Engineer: The target is PH0883, an iron-sulfur cluster assembly SufBD family protein from Pyrococcus horikoshii.

Its sequence: MLLNGEDGSMTIKINHVKEYEALVEIYKKEGLDTSLFGNRIAAIIISGDKIIGLNSVPGVKIRGEEVENGVKADIEIADNVKLPFPIHLCTGYLRSEGYQKVIFNIKIGKNSIVKFTSHCIFPYAKDFSHEALTSIKVGENSWVSYEDEHIHGEGVRMISKTEIELNKNARYTGKFSLTKHRAKELKLEMIANLGERSVLELESKVKAVKDDSVEVREVAYLKGAYSRANLKSTVIAFDEARANVVNEAYGFGDYAKGHVECHEIVKGNADVQTVPLLRVKNDKAELTHEASIGRINEAQLMQLMAKGLTDEEATELIIRGLLGEY

The starting nanobody, numbered sequentially along its chain: EVQLVESGGGLVQPGGSLTLSCAASGFTFSSYALGWYRQAPGKKRELVAGITSGGTTVYMDSVKGRFTISRDNAKNSVYLQMNSLRAEDTAVYYCAAKLWHRPGWDYWGQGTLVTVSS

Structure prediction before any mutation:
């Protein structure tokens, strides 16, 4: 029997207490926010193919289904909901090998303001494949932020696909970060459809080392009039790592404005390639592209060295600053 | 063969001025960032001033307003104008060059001594 949270109820699966506690300890060790496990936080906590924690709050319904090799969850936010705390999505896999698939279907009503904090926690993975499918539909005049930070072991192959639909005047800010731990193999795809006067901001930050292979694809369809999109990708690649970044913007709506921005930091023999695809389908639409390839800012590096840092120390500090962490 | 050759060092009174020069050969000078390091006895080598391949200058805090780095790509040379010298500026000054995307500095000069003393 599956245990599901309903509005205003809490569900805790006692037979998974050790896994729950292990996830909390990993958050502590990695400096992630443990208050996300509090009883006032709407949350779904997944380990492997099991739902080990589920909490709903007024205005937020979370329903989960355990399926073969994973979990499918439906998350619904009512109209006129302004949450004081983030909704917590924790996806854990604590074994060294295997496969996990997670499907999130998220629907936000009208006139709502919500934050999601998502973490994928795979610290011991040595030969592990993770597939994530996420659908996010944002109702009129709603503002959603979605922050996703990952903790990986040395052998993760991850495929993440996210589809975003923004209704009139909706705003979505998404951030993905995998910078403290090994990427190994990562394929990230985000596709957004923008309604009238909607605003999309996507930011991805990935550090690739050793022989890592990274693919990032971010797509904005600016369908509505006055829609706006900013797609920003930052890739740090060391050693023999390879990264391919594709940013696409399609200008359909009158006065739609899109901007695509790629920042790449390369050291060693790493190979990073970017491909912007900008297609203006309306003569009143404006799409622009900016790229910074193959370098840390030279003056910034030297300025830090003039403050007494070695090249290596200054490089690390710049990377930490560019990736917004430490 | 790559060479960085410093000149212009010497003895100077406090408050005085010196101009250091560094002539470079054996590499594509305009592609490199240049720097002046100094090392006093018993102390760590420290970057005094740097200039990027594009001409942006940086300085350590204690020399801002007193020292000026410049480069002349036509002459393959980098310069350090040192004004209002103080006793603590006494050191061996080294010219260095790097392709900025490589770790560390690629080339170093042999150094020129600057002594600030009454």
């Amino acid at each position: 029997m599956l245990l599901n949270g309903e509005d205003g109820s809490m569900t805790i699966k006692i037979n998974h207490v050790k896994e729950y506690e292990a996830l909390v300890e990993i958050y502590k060790k990695e400096g992630l926010d443990t208050s996300l496990f509090g009883n006032r936080i709407a949350a779904i906590i997944i380990s492997g193919d099991k739902i080990i924690g589920l909490n709903s709050v007024p205005g937020v319904k979370i329903r989960g289904e355990e399926v073969e090799n994973g979990v499918k969850a439906d998350i619904e936010i009512a109209d006129n909901v302004k949450l004081p705390f983030p909704i917590h999505l924790c996806t854990g896999y604590l074994r060294s090998e295997g496969y996990q698939k997670v499907i999130f279907n998220i629907k936000i009503g009208k006139n709502s303001i919500v934050k999601f904090t998502s973490h994928c926690i795979f610290p011991y993975a040595k030969d592990f494949s993770h597939e994530a499918l996420t659908s996010i539909k944002v109702g009129e005049n709603s503002w959603v932020s979605y922050e996703d930070e990952h903790i990986h072991g040395e052998g993760v192959r991850m495929i993440s696909k996210t589809e975003i639909e923004l209704n009139k005047n909706a705003r979505y800010t998404g951030k993905f970060s995998l910078t403290k731990h090994r990427a190994k193999e990562l394929k990230l795809e985000m596709i957004a459809n923008l309604g009238e006067r909607s605003v999309l901001e996507l930011e991805s930050k990935v550090k690739a080392v050793k022989d890592d292979s990274v693919e990032v694809r971010e797509v904005a369809y600016l369908k509505g009039a006055y829609s706006r999109a900013n797609l920003k990708s930052t890739v740090i690649a060391f050693d023999e790592a390879r990264a391919n970044v594709v940013n696409e913007a399609y200008g359909f709506g009158d006065y739609a404005k899109g901007h695509v921005e790629c920042h790449e930091i390369v050291k060693g023999n790493a190979d990073v390639q970017t491909v912007p695809l900008l297609r203006v389908k309306n003569d009143k639409a404006e799409l622009t592209h900016e790229a910074s390839i193959g370098r840390i800012n030279e003056a910034q590096l030297m300025q830090l060295m003039a403050k007494g840092l070695t090249d290596e120390e200054a490089t690390e500090l710049i990377i930490r600053g560019l990736l917004g962490e430490y | 063969e790559v060479q960085l050759v410093e000149s212009g060092g010497g003895l100077v009174q406090p408050g005085g001025s010196l101009t250091l020069s560094c002539a470079a050969s054996g590499f594509t000078f305009s592609s490199y960032a240049l720097g002046w390091y100094r090392q006093a006895p018993g102390k760590k080598r420290e970057l005094v001033a740097g200039i990027t391949s594009g001409g942006t200058t940086v300085y350590m805090d204690s020399v801002k307003g007193r020292f000026t780095i410049s480069r002349d790509n036509a002459k393959n040379s980098v310069y350090l104008q040192m004004n209002s010298l103080r006793a603590e500026d006494t050191a061996v000054y080294y010219c260095a060059a790097k392709l900025w995307h490589r770790p560390g500095w690629d080339y170093w000069g042999q150094g020129t001594l600057v002594t600030v003393s009454s």

Where is the site?

Analyst: On a largely helical surface. The nanobody's CDR2 meets target Glu298 and Ala299, its Leu47, Val58 and Trp105 cover the patch around target Met302 and Met305, and its Lys98 forms a salt bridge with target Asp311. All structures and binding effects here come from computed models, not measurements.

Engineer: Is a nanobody with tryptophan 100 to phenylalanine and proline 103 to histidine predicted to be the better binder?

Analyst: No, it is predicted comparable, so the start remains our reference, the best design so far. In CDR3, Phe100 keeps the tryptophan's contacts with target Ile296 and Glu298 and adds Lys267, Asn297 and Leu301. His103 reaches target Thr315, whereas proline grazes Asp311 and Glu312. The extra contacts bring no evident benefit.

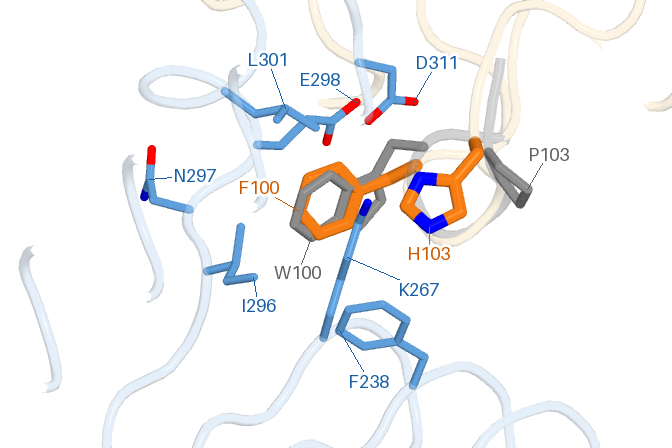
Tryptophan 100 to phenylalanine and proline 103 to histidine, with old side chains gray, new ones orange, and target residues including Ile296, Glu298 and Asp311 blue. Throughout, dashed lines are the polar contacts of just the one model drawn; some don't hold up in repeat predictions, and the text doesn't count them.

Engineer: Is it true that alanine 33 to serine with histidine 101 to tyrosine would leave binding unaffected?

Analyst: No, predicted binding rises, and this mutant becomes the reference. In CDR1, Ser33 stays against target Met302 and adds a hydrogen bond to Glu298, which alanine's methyl cannot make. In CDR3, histidine only brushes target Lys267, while the larger tyrosine rests against Lys267 and Gly268. Either substitution, or both, could be responsible.

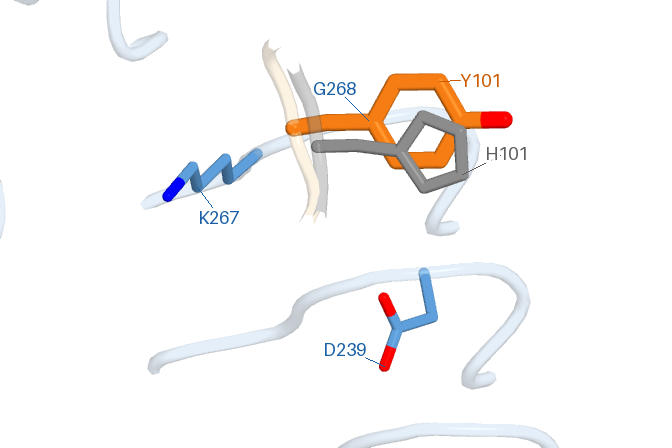
Histidine 101 to tyrosine, beside target Asp239, Lys267 and Gly268.

Engineer: With serine 53 to arginine and lysine 64 to glutamate, does it bind less or more avidly than the reference?

Analyst: About equally, by prediction, so neither is kept. In CDR2, Arg53 retains a backbone hydrogen bond to target Glu298 and trades serine's other hydrogen bond for a salt bridge, perhaps an even exchange. Framework position 64 has no steady target contact with either charge.

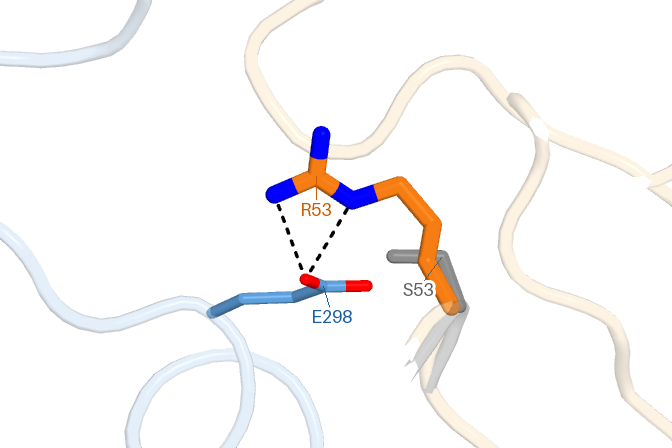
Serine 53 to arginine, beside target Glu298.

Engineer: Assume lysine 98 to leucine and arginine 102 to asparagine are introduced. Is binding predicted to drop?

Analyst: Yes, it is predicted to drop sharply, and the reference stands. The mutant cannot be placed reliably, so its contacts are unknown. In the reference CDR3, Lys98 pairs with target Asp311, which Arg102 also skims. Removing both positive charges near that carboxylate is a plausible cause.

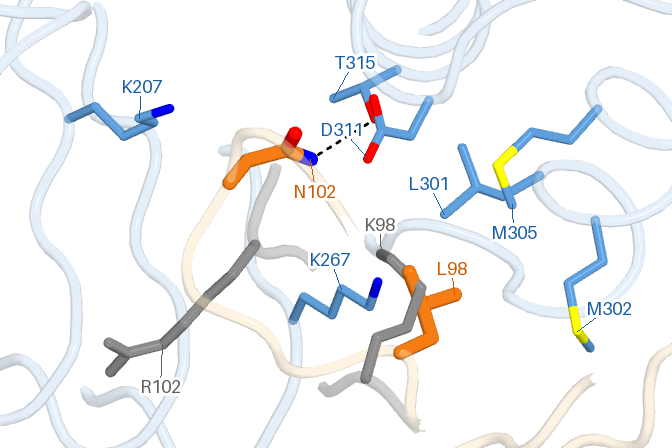
Lysine 98 to leucine and arginine 102 to asparagine, with target residues including Met305 and Asp311.

Engineer: I'm curious whether serine 53 to arginine alone leaves the target bound more firmly.

Analyst: No, about as firmly in the model, so serine stays. Arginine again lies along target Glu298 and forms the salt bridge. The cost of ordering and desolvating a long, charged side chain may offset the attraction.

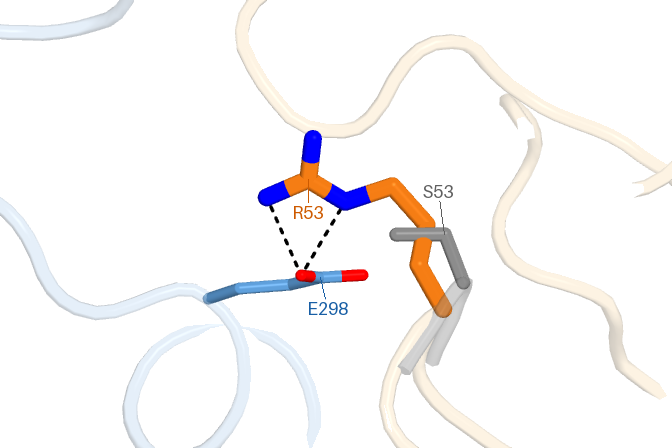
Serine 53 to arginine alone, with target Glu298.

Engineer: Is binding lost with serine 33 to threonine plus serine 53 to arginine?

Analyst: No, a gain is predicted, and both enter the reference. Thr33 keeps serine's hydrogen bond to target Glu298 and its contact with Met302, while Arg53 makes its salt bridge. Since arginine alone changes little, threonine seems to matter, by itself or in partnership. Its extra methyl may steady the hydroxyl.

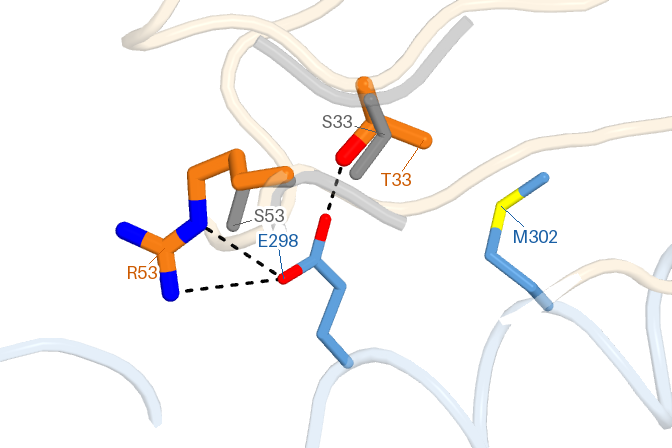
Serine 33 to threonine and serine 53 to arginine, with target Glu298 and Met302.

Engineer: Is the proline 103 to histidine mutant predicted to be the better binder here?

Analyst: No, it is predicted comparable, and proline stays. Both residues touch target Glu312. Histidine also reaches target Thr315, but binder Trp100 loses touch with target Gly268, so small changes may cancel.

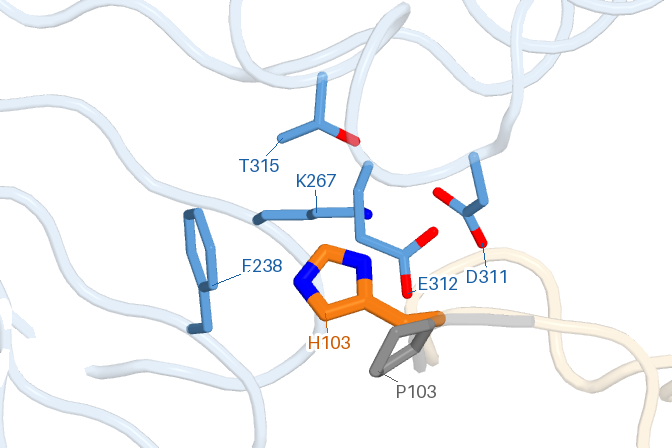
Proline 103 to histidine, near target Asp311, Glu312 and Thr315.

Engineer: Would arginine 102 to lysine leave binding unaffected?

Analyst: Yes, essentially unaffected in the prediction, so arginine stays. It has only glancing contact with target Asp239 and Asp311, whereas lysine forms salt bridges with Asp239 and Glu240. Meanwhile, binder Trp100 and Pro103 lose their contacts with target Gly268 and Glu312, respectively, which may offset the new bridges.

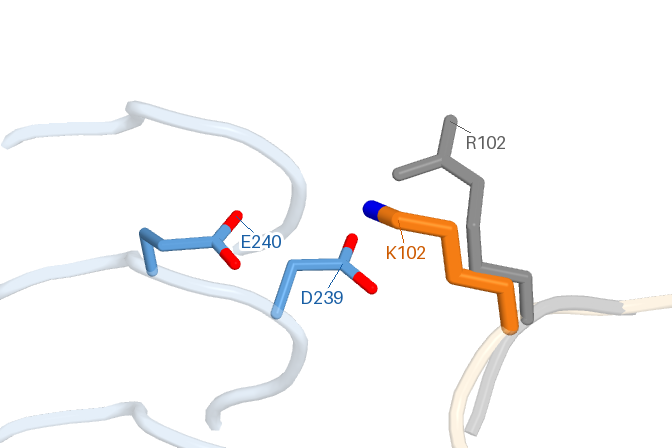
Arginine 102 to lysine, with target Asp239 and Glu240.

Engineer: Does arginine 53 to serine with lysine 64 to glutamate bind less or more avidly?

Analyst: Slightly less avidly, as modelled, so the reference holds. Ser53 returns to hydrogen bonding with target Glu298 in place of the salt bridge, and binder Tyr101 loses contact with target Asp239, although binder Asp61 gains a bridge to target Lys307. Arginine may help a little alongside Thr33, but the second substitution clouds that inference.

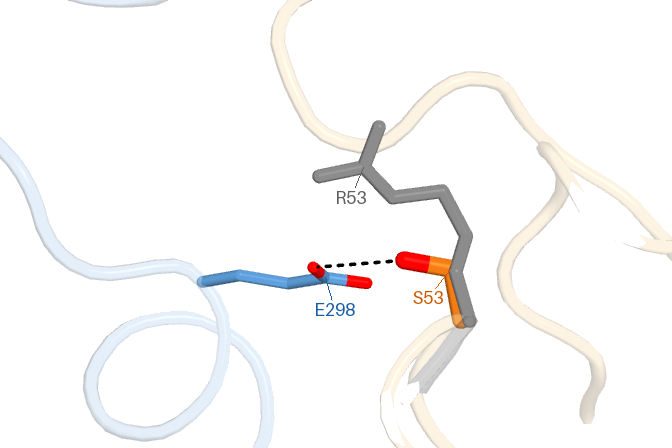
Arginine 53 to serine, beside target Glu298.

Engineer: Assume leucine 99 to valine and glycine 104 to asparagine. Is binding predicted to drop?

Analyst: No, it is predicted to rise, and the reference takes both. Position 99 has no steady target contact before or after, and Asn104 gives up glycine's backbone hydrogen bond to target Asp311. The gains are among their CDR3 neighbours: Lys98 meets target Met305, Trp100 meets target Leu301, and Tyr101 hydrogen bonds to target Asn269. The pair may reshape the loop, though neither can be credited separately.

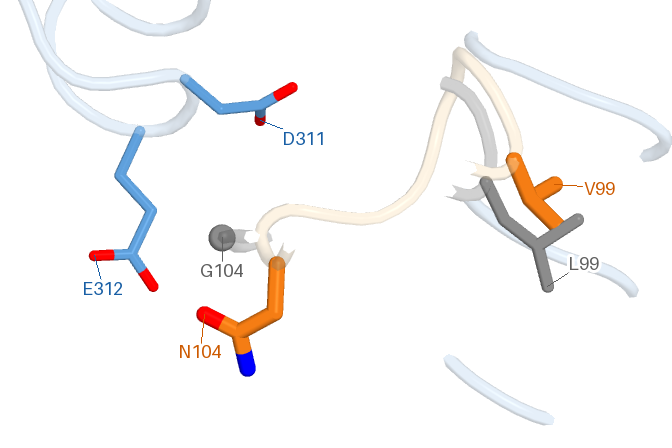
Leucine 99 to valine and glycine 104 to asparagine, with target Asp311 and Glu312.

Engineer: Do serine 31 to lysine, threonine 33 to serine and lysine 64 to glutamate leave the target bound more firmly?

Analyst: No, slightly less firmly by prediction, and none is kept. Positions 31, in CDR1, and 64 form no lasting contact either way. Ser33 preserves threonine's contacts, but binder Trp105 loses target Met302. That fits a packing role for threonine's methyl without proving it.

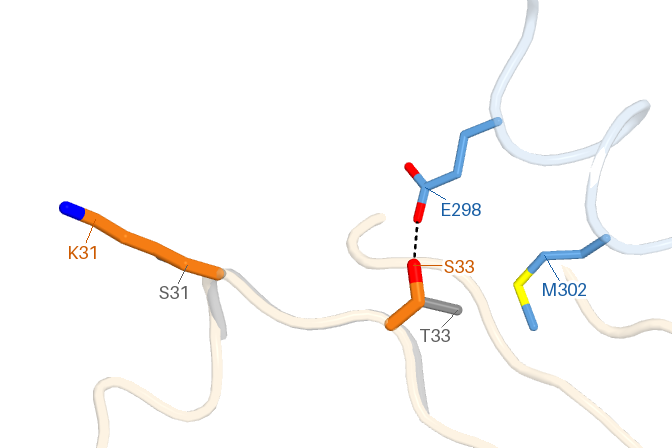
Threonine 33 to serine and serine 31 to lysine, with target Glu298 and Met302.

Engineer: Is binding lost with threonine 52 to arginine?

Analyst: Yes, predicted binding declines steeply, so threonine stays. This CDR2 residue sits against target Glu298 and Ala299, and the mutant has no trustworthy bound arrangement. Arginine is probably too bulky here, despite the nearby negative charge.

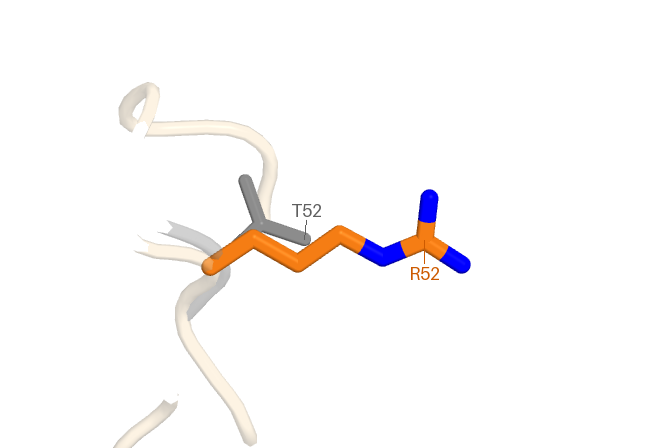
Threonine 52 to arginine, with no target residue close enough to be drawn.

Engineer: Is the mutant with serine 31 to lysine, lysine 64 to glutamate and valine 99 to isoleucine predicted to be better?

Analyst: No, it is predicted comparable, leaving the reference unchanged. None of these positions steadily engages the target before or after, though binder Trp100 loses target Gly268. Tolerance of Lys31 and Glu64 here suggests that their earlier slight decline comes from the accompanying loss of Thr33.

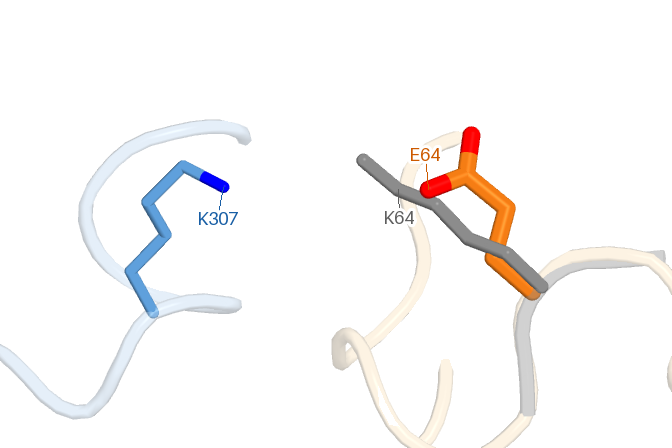
Lysine 64 to glutamate, with target Lys307.

Engineer: Is it true that threonine 33 to asparagine with tyrosine 59 to valine would leave binding unaffected?

Analyst: No, predicted binding falls far, and neither is kept. The model finds no dependable placement for this mutant. In the reference, Thr33 engages target Glu298 and Met302, while Tyr59 in CDR2 only grazes target Ala306. Asparagine may fit poorly, or losing the tyrosine ring may unsettle CDR2; the effects cannot be separated.

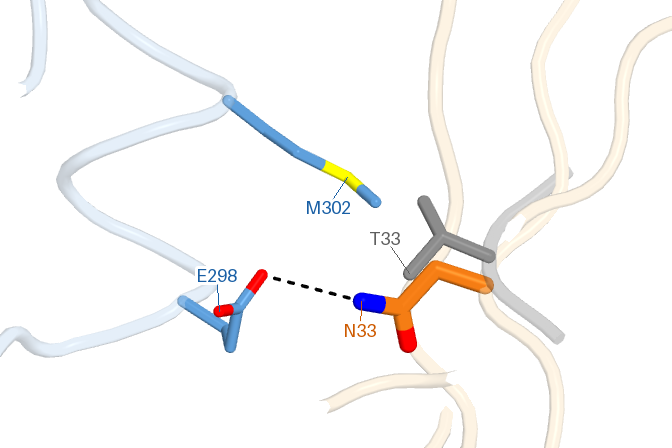
Threonine 33 to asparagine, with target Glu298 and Met302.

Engineer: Which design comes out best overall?

Analyst: The one carrying alanine 33 to threonine, serine 53 to arginine, leucine 99 to valine, histidine 101 to tyrosine and glycine 104 to asparagine. It is predicted to bind far better than the start, with moderate confidence in its interface.

Its sequence: EVQLVESGGGLVQPGGSLTLSCAASGFTFSSYTLGWYRQAPGKKRELVAGITRGGTTVYMDSVKGRFTISRDNAKNSVYLQMNSLRAEDTAVYYCAAKVWYRPNWDYWGQGTLVTVSS

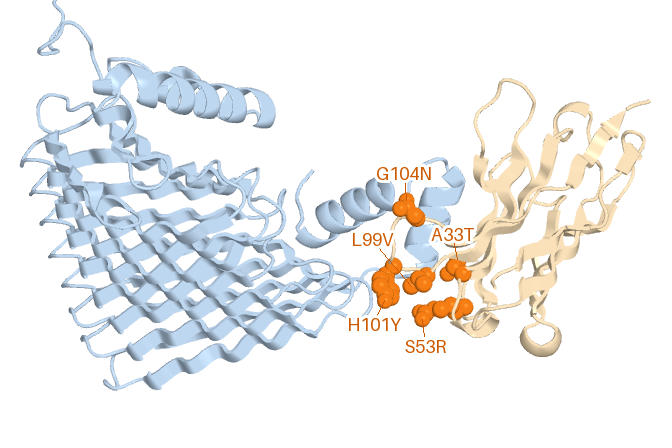
The whole final complex, target pale blue and binder pale orange, with side chains that differ from the start as orange spheres.

Engineer: What does this target want from a binder?

Analyst: The predictions favor surrounding target Glu298 with a small hydroxyl side chain at binder position 33, preferably threonine, a compact Thr52 and, less decisively, Arg53. They favor keeping a positive Lys98 opposite target Asp311. Binder Leu47, Val58 and Trp105 provide hydrophobic cover around target Met302 and Met305, though no substitution tests them.

In CDR3, either tryptophan or phenylalanine appears to serve at 100. The favored loop has Tyr101, offering a ring and a hydroxyl to the target around Lys267 and Asn269, together with Val99 and Asn104, which seem to act indirectly. Extra contacts from 102 or 103 bring no predicted gain. The changes to avoid, by these predictions, are arginine at 52, removing the positive charges at 98 and 102 together, and combining Asn33 with Val59.